A nanobody interface with a bacterial HicB-like antitoxin

The most distinctive residue of the site was the target's only tryptophan, set among alanines on a helix beside a group of strands. The target was a bacterial protein containing a HicB-like antitoxin domain, and the binder was a 120-residue nanobody. All structures and binding effects described here were computed, and none is an experimental finding.

Target sequence: MKTLNDYMAMSYRMEIVEDKDEGGFVVSYPDLPGCITCGETVESAVANALDAKKAWLEAALEDGVEIHEPDSLEDYSGQFKLRIPRSLHRSLAEHSQREGISMNQYCVYLLSRNDAVFSK

Starting nanobody: EVQLLESGGGEVQPGGSLRLSCAASGFAVSENAVSWYRQAPGKQREWVSVIDFLGEKRYAESVKGRFTISRDNAKNTLYLQMSSLRAEDTAVYYCAKLSYSPSEKPRFYWGQGTLVTVKP

Predicted complex (target, then binder):
């Protein structure tokens, strides 16, 4: 029987979607159905999502709900769709150009750094 | 007080259709991720579908293309339209939401369930 700590150590993928109507970002875990939250920035939305992951898993263990483990990397394309405000798009383009890397590479750096900070 | 009340279950023939309802009170379905789960005898409750506060809908692979989740925000009611029903869809169907706060233990709120029987 796996514990809360065992599941928290697993790599559940996130989906991040811009909320065009109200602004901000929504984060969900596809493999933890209904585990969803939001934040005004990507950083705050991800932080809130980590809290939601713990809450979802804790409640599911308590109630005996089926918990799917994350699939192998074969179920991860490494691609997802992110819709952002025009001002953020320009900022990311300017910063990546200044660093001499693609905007995609710059975004990967920002997301990876922040994901690692919240994983501990 | 969060309450969920399922209705609309019954007996149907294979290939038939049913529409389940979940009347919610104590929270707004428009502001939450609200889900359908089901439980067959001797099995864990398994996820069926979710609609989130953005109106984005997700389905378990076993029901994709056959079931449609929806909500009526004015009536504060969640629906599951089931079609092309199969014997393996026989289960008690529950609507559910996760609630948590810093001052309270995370928990799922469940309705009492509604039985769907698909005759062989």

Numbering is sequential along each chain, with no antibody scheme applied. Initially, the binder's CDR3 loop covered the helix around target W56, CDR2 lay against target strand residues V26 and I36, and the framework met the loop around target V65. Each mutant was made from the best design so far, the incumbent, and compared with it.

1. After V50H, D52I and L54W in CDR2 and P106F in CDR3, the modelled interface was plausibly less stable. Binder F106 exchanged target E58 for W56, while W54 kept target V26 but lost D19. Binder F53 also left target I36, and Q44 lost its hydrogen bond to the target G64 backbone. The added bulk may have disturbed the fit, and the starting design remained the incumbent.

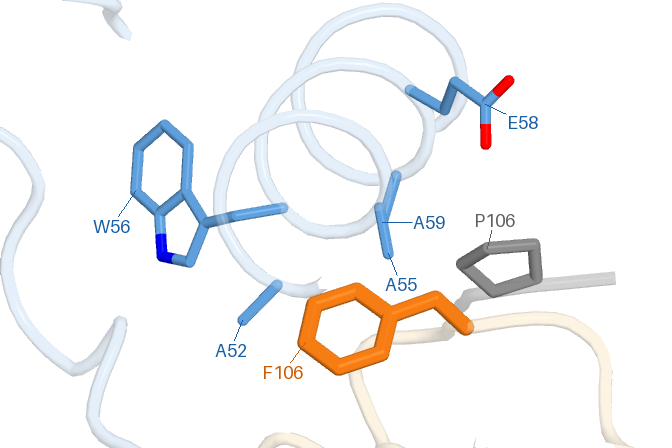
P106F is shown near target A55, W56 and E58, with the old side chain gray, the new one orange and target residues blue. Only one of the repeated predictions is pictured each time, with dashes for its possible hydrogen bonds; the description keeps to bonds found in a majority of the models.

2. With D52N and R58D in CDR2 and Y100R and F108M in CDR3, the binder was expected to bind far less tightly. The mutant could not be placed reliably and was discarded. Binder R58 had formed a salt bridge with target E15, which aspartate might instead repel, but no individual substitution could be blamed.

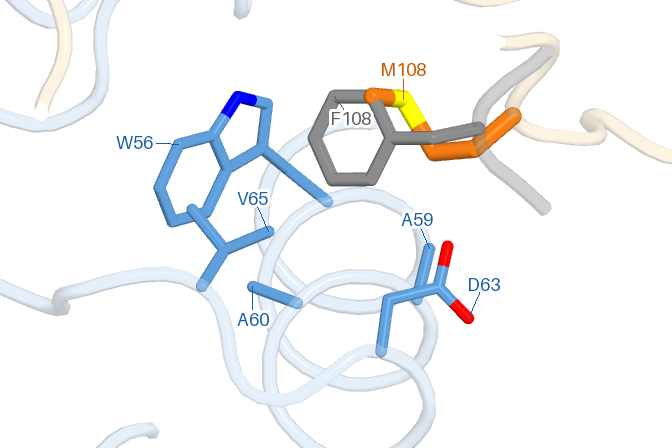
F108M is overlaid on the earlier design's pose beside target W56, A59 and V65.

3. With F53M in CDR2, the binder was predicted to outbind the incumbent. Phenylalanine had contacted target V26, I36 and C38; methionine met I36, T37 and C38. Binder A33 and V50 also gained contact with target I36, suggesting that the flexible hydrophobic chain let its neighbours settle against the strand. F53M was carried forward.

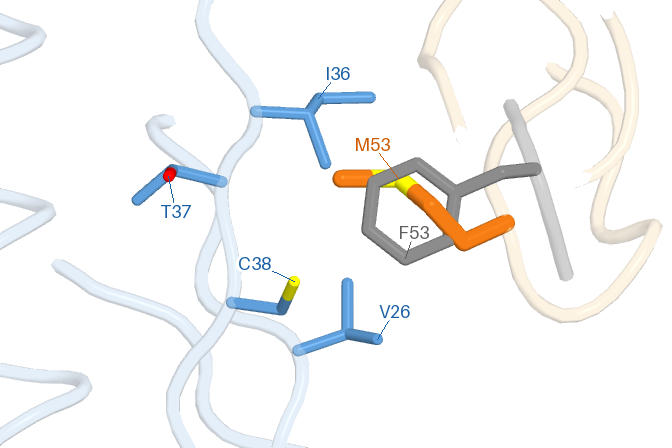
F53M is shown among target V26, I36, T37 and C38.

4. The computed interface after V50I in CDR2 and Y100T in CDR3 was plausibly much less stable. Binder Y100 had rested on target D51, A52 and A55, whereas threonine made no lasting contact, probably for lack of reach. Binder I50 lost valine's packing against target G34 and I36, only grazing P33 and G34. Neither substitution was kept.

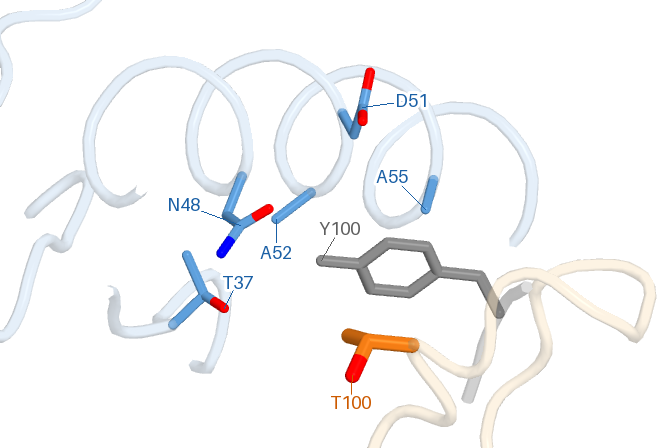
Y100T is shown beside target D51, A52 and A55.

5. With S30T and E31R in CDR1 and L98W and G106 replacing proline (P106G) in CDR3, tighter binding was expected. Binder W98 retained leucine's contacts with target A55 and W56 and added A59, while framework R45 gained a backbone hydrogen bond to target G64. The binder's new glycine and arginine only brushed the target, and T30 made no steady contact. A broad indole plausibly suited the alanine-rich helix, although its effect was not isolated. All four substitutions entered the incumbent.

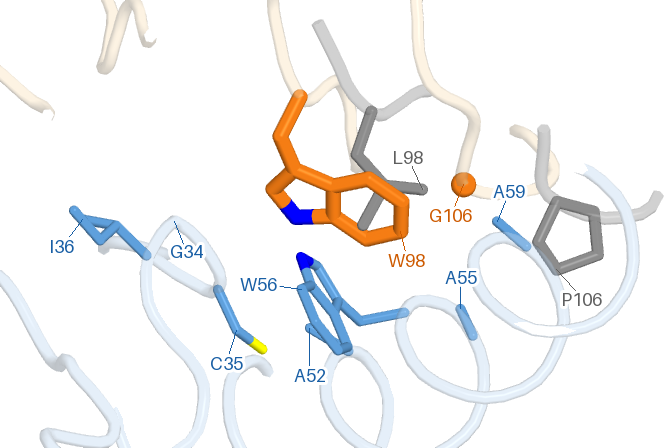
L98W and P106G are shown near target A55, W56 and A59.

6. Carrying K105G and F108M in CDR3, the binder was predicted to outperform the incumbent. Glycine gave up the salt bridge to target E62, and methionine kept target W56 while releasing A59 and A60. Binder W98 gained target A52, but the contacts, mostly losses, did not readily explain the improvement. Both substitutions were retained.

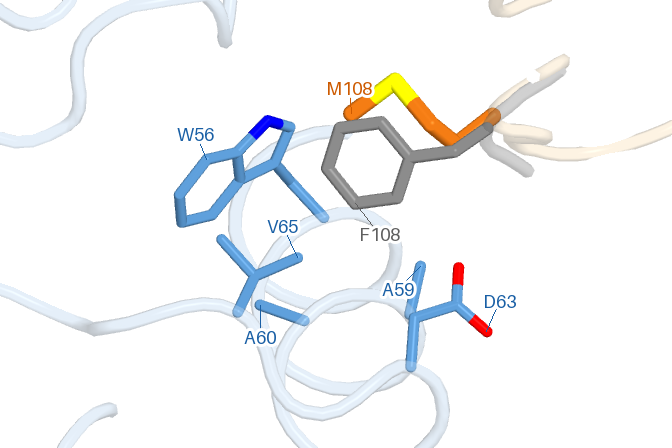
F108M is shown beside target W56, A59 and A60.

7. After Y100V in CDR3, the interface was modelled as far less stable. The incumbent's tyrosine spanned target T37, N48, D51 and A52 and formed a hydrogen bond with D51. Valine reached only A52, and binder M108 lost target W56. This single substitution, which was rejected, suggested that a long aromatic side chain with a hydroxyl helped to bridge strand and helix.

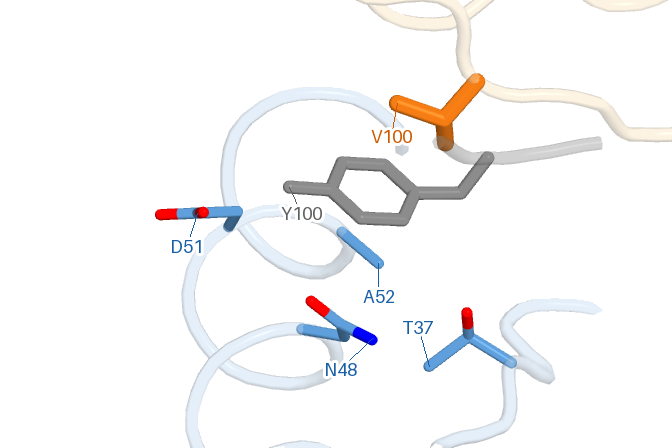
Y100V is shown among target T37, N48, D51 and A52.

8. With D52N in CDR2 and Y100K in CDR3, much weaker binding was expected. Lysine lay against target D51 and A55 but formed no salt bridge to replace tyrosine's hydrogen bond. Binder N52 loosened its contact with target I36, and M108 again left target W56. A positive charge apparently could not stand in for the phenolic ring, and the incumbent stood.

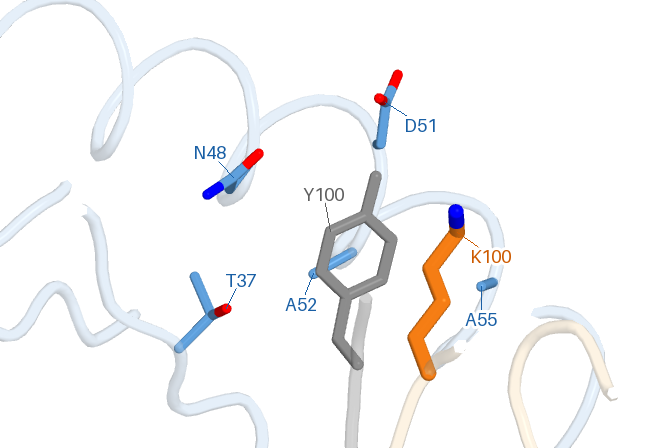
Y100K is shown near target T37, D51 and A55.

9. With A33K in CDR1 and P102A in CDR3 included, the binder was predicted to fall far short of the incumbent. No dependable bound arrangement emerged, and both were dropped. Binder A33 had sat against target I36, while P102 had only skimmed target N48. A long, charged lysine may have been hard to accommodate beside the isoleucine.

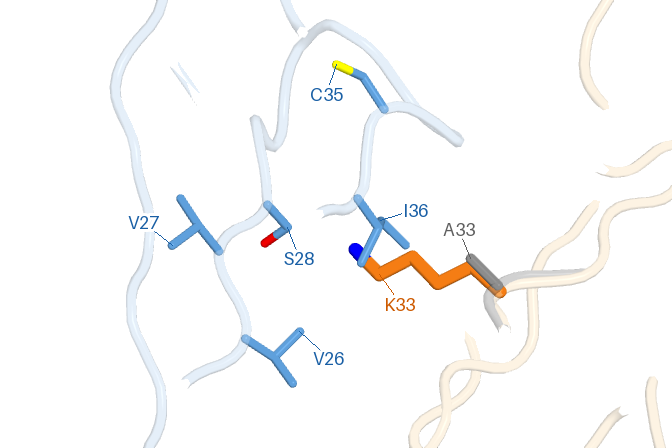
A33K is overlaid on the earlier design's pose near target V26, S28 and I36.

10. The modelled interface after M53K, L54F and R58Y in CDR2 and W98F in CDR3 was plausibly less stable. Binder K53 traded hydrophobic packing for salt bridges with target D19 and E22, while Y58 lost arginine's bonds to target E15 and S28. Both phenylalanines kept their predecessors' partners. The new charge pairs apparently did not offset the losses, so the mutant was set aside.

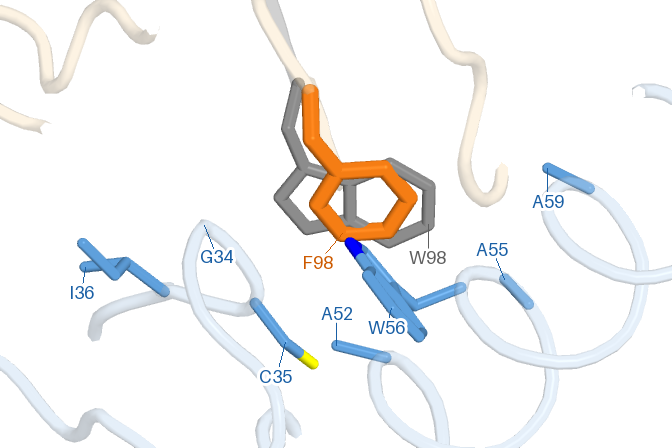
W98F is shown against target A52, A55 and W56.

11. With R31P in CDR1 and L54N in CDR2, the binder was expected to bind less tightly. Proline lost arginine's contact with target E22. Asparagine kept target D19 but relinquished V17 and V26, consistent with a polar amide being a poorer partner than leucine for those valines. Neither change was adopted.

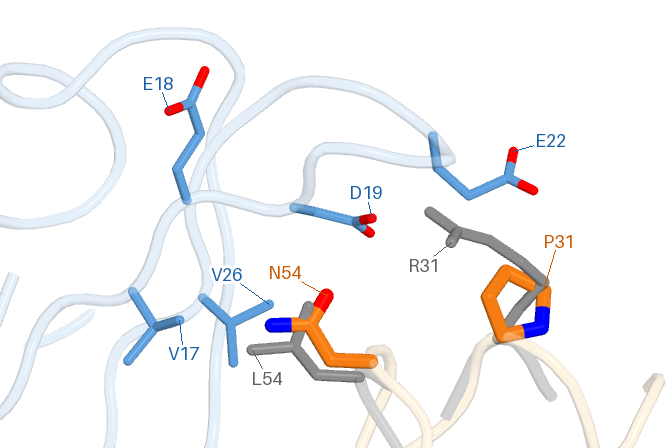
L54N and R31P are shown near target V17, D19, E22 and V26.

12. Bearing A33T in CDR1, R58N in CDR2, and Y100M and G106Y in CDR3, the binder was predicted to underperform the incumbent. Binder M100 touched target I36 instead of the helix, where Y106 now covered target D51, A52 and A55. That ring may have compensated in part, but the hydrogen bond to target D51 was gone, as were the bonds from binder position 58 to target E15 and S28. The incumbent was unchanged.

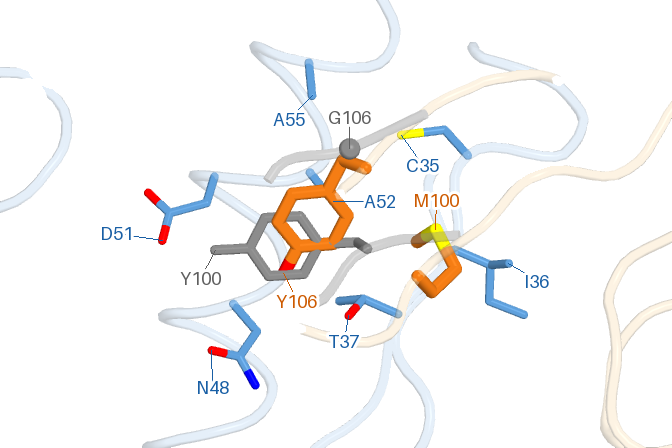
Y100M and G106Y are shown beside target I36, D51, A52 and A55.

13. After M53V in CDR2, the computed interface was plausibly less stable. Valine kept target V26 but lost I36 and C38. Hydrophobicity alone therefore seemed insufficient, since the short, branched chain lacked methionine's reach across the strands. Methionine stayed.

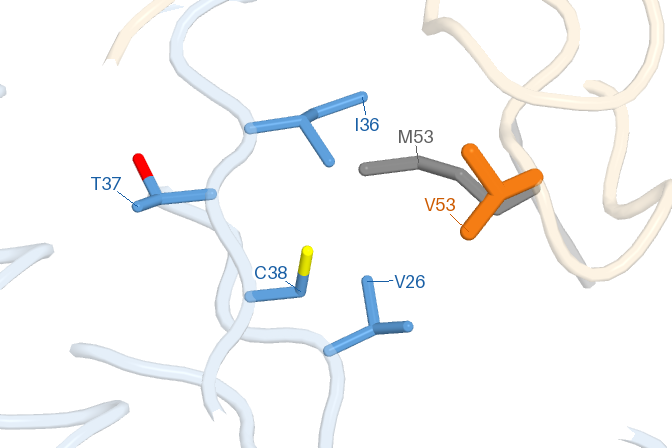
M53V is shown among target V26, I36 and C38.

14. With R31W and S35A in CDR1 and Y100L and P102N in CDR3, far weaker binding was expected. Binder W31 preserved contact with target E22, and N102 reached target D51. Leucine met target A52, A55 and W56 but lacked tyrosine's strand contact and hydrogen bond, a likely contributor to the decline. Binder R45 also lost its backbone bond to target G64, and the mutant was discarded.

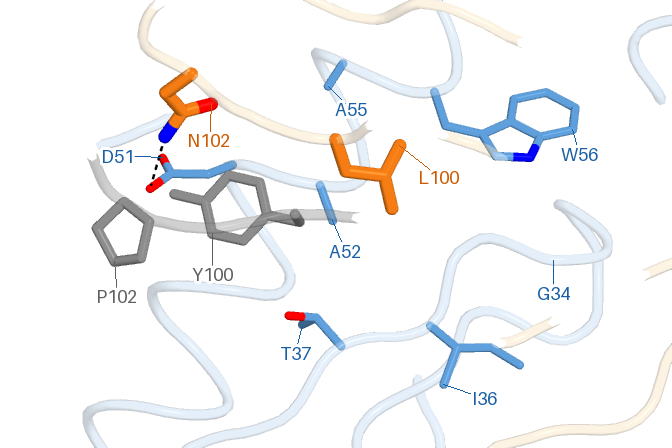
Y100L and P102N are shown near target D51, A52, A55 and W56.

15. With A33L in CDR1, R58N in CDR2, and W98R and P102M in CDR3, the binder was predicted to trail the incumbent by a wide margin. Its placement was too uncertain to assign contacts. Crowding at target I36, loss of the salt bridge to target E15 and a charge against the nonpolar helix face were all possible causes. Nothing was carried forward.

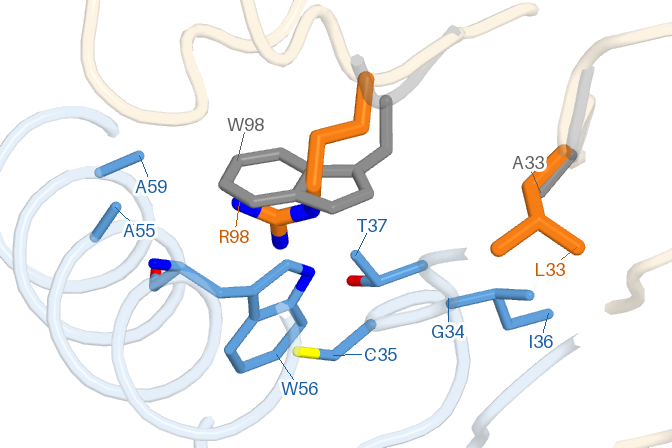
W98R and A33L are overlaid on the earlier design's pose near target I36, A55 and W56.

16. The interface after R31L in CDR1, M53P and L54N in CDR2, and W98F in CDR3 was modelled as much less stable. Binder F98 still met target A55 and W56, but L31 and N54 made no sustained contact, and P53 merely grazed target I36. Binder Y100 also lost target T37. Diminished packing across the strands probably contributed, and the incumbent was retained.

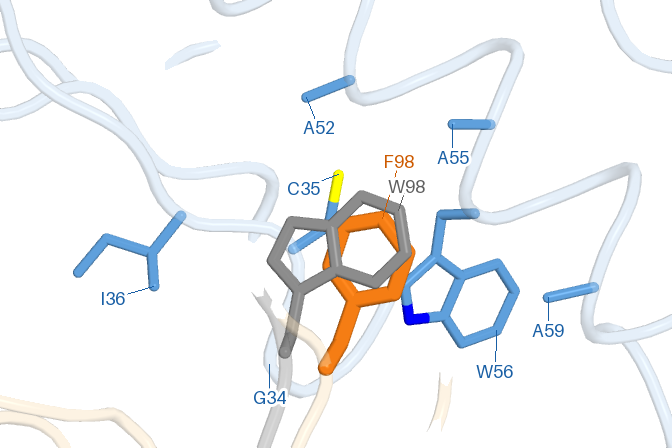
W98F is shown beside target C35, A55 and W56.

The best design was mutant 6, which carried S30T, E31R, F53M, L98W, K105G, P106G and F108M. It was predicted to bind far better than the starting nanobody, and its interface was modelled with confidence.

Final nanobody: EVQLLESGGGEVQPGGSLRLSCAASGFAVTRNAVSWYRQAPGKQREWVSVIDMLGEKRYAESVKGRFTISRDNAKNTLYLQMSSLRAEDTAVYYCAKWSYSPSEGGRMYWGQGTLVTVKP

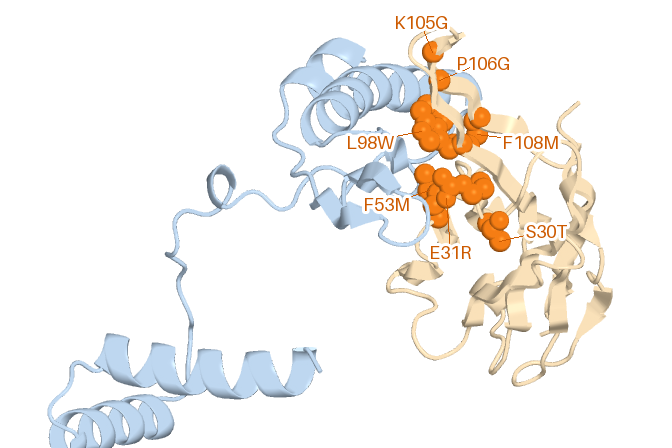
The final complex is shown with the target pale blue, the binder pale orange and the side chains that differ from the start as orange spheres.

On the target helix, the predictions favored tyrosine at binder position 100, reaching target T37 and hydrogen bonding to D51; every mutant that replaced it fared worse. Binder W98 and M108 supplied hydrophobic packing on target W56, although each arrived with other substitutions. On the strands, the predictions favored flexible methionine at binder position 53 over phenylalanine or valine. Combined substitutions gave less direct support for a small residue at binder position 33 beside target I36, leucine at 54 against target V17 and V26, and arginine at 58 paired with target E15. Framework Y37, R45 and W110 completed the interface along the target loop around V65.

The predictions disfavored shortening binder positions 53 or 100 to valine, and mutants that enlarged position 33, removed R58, or put charged or polar side chains at 53, 54 or 98. Overall, they appeared to value well-fitted packing across helix and strands above additional salt bridges.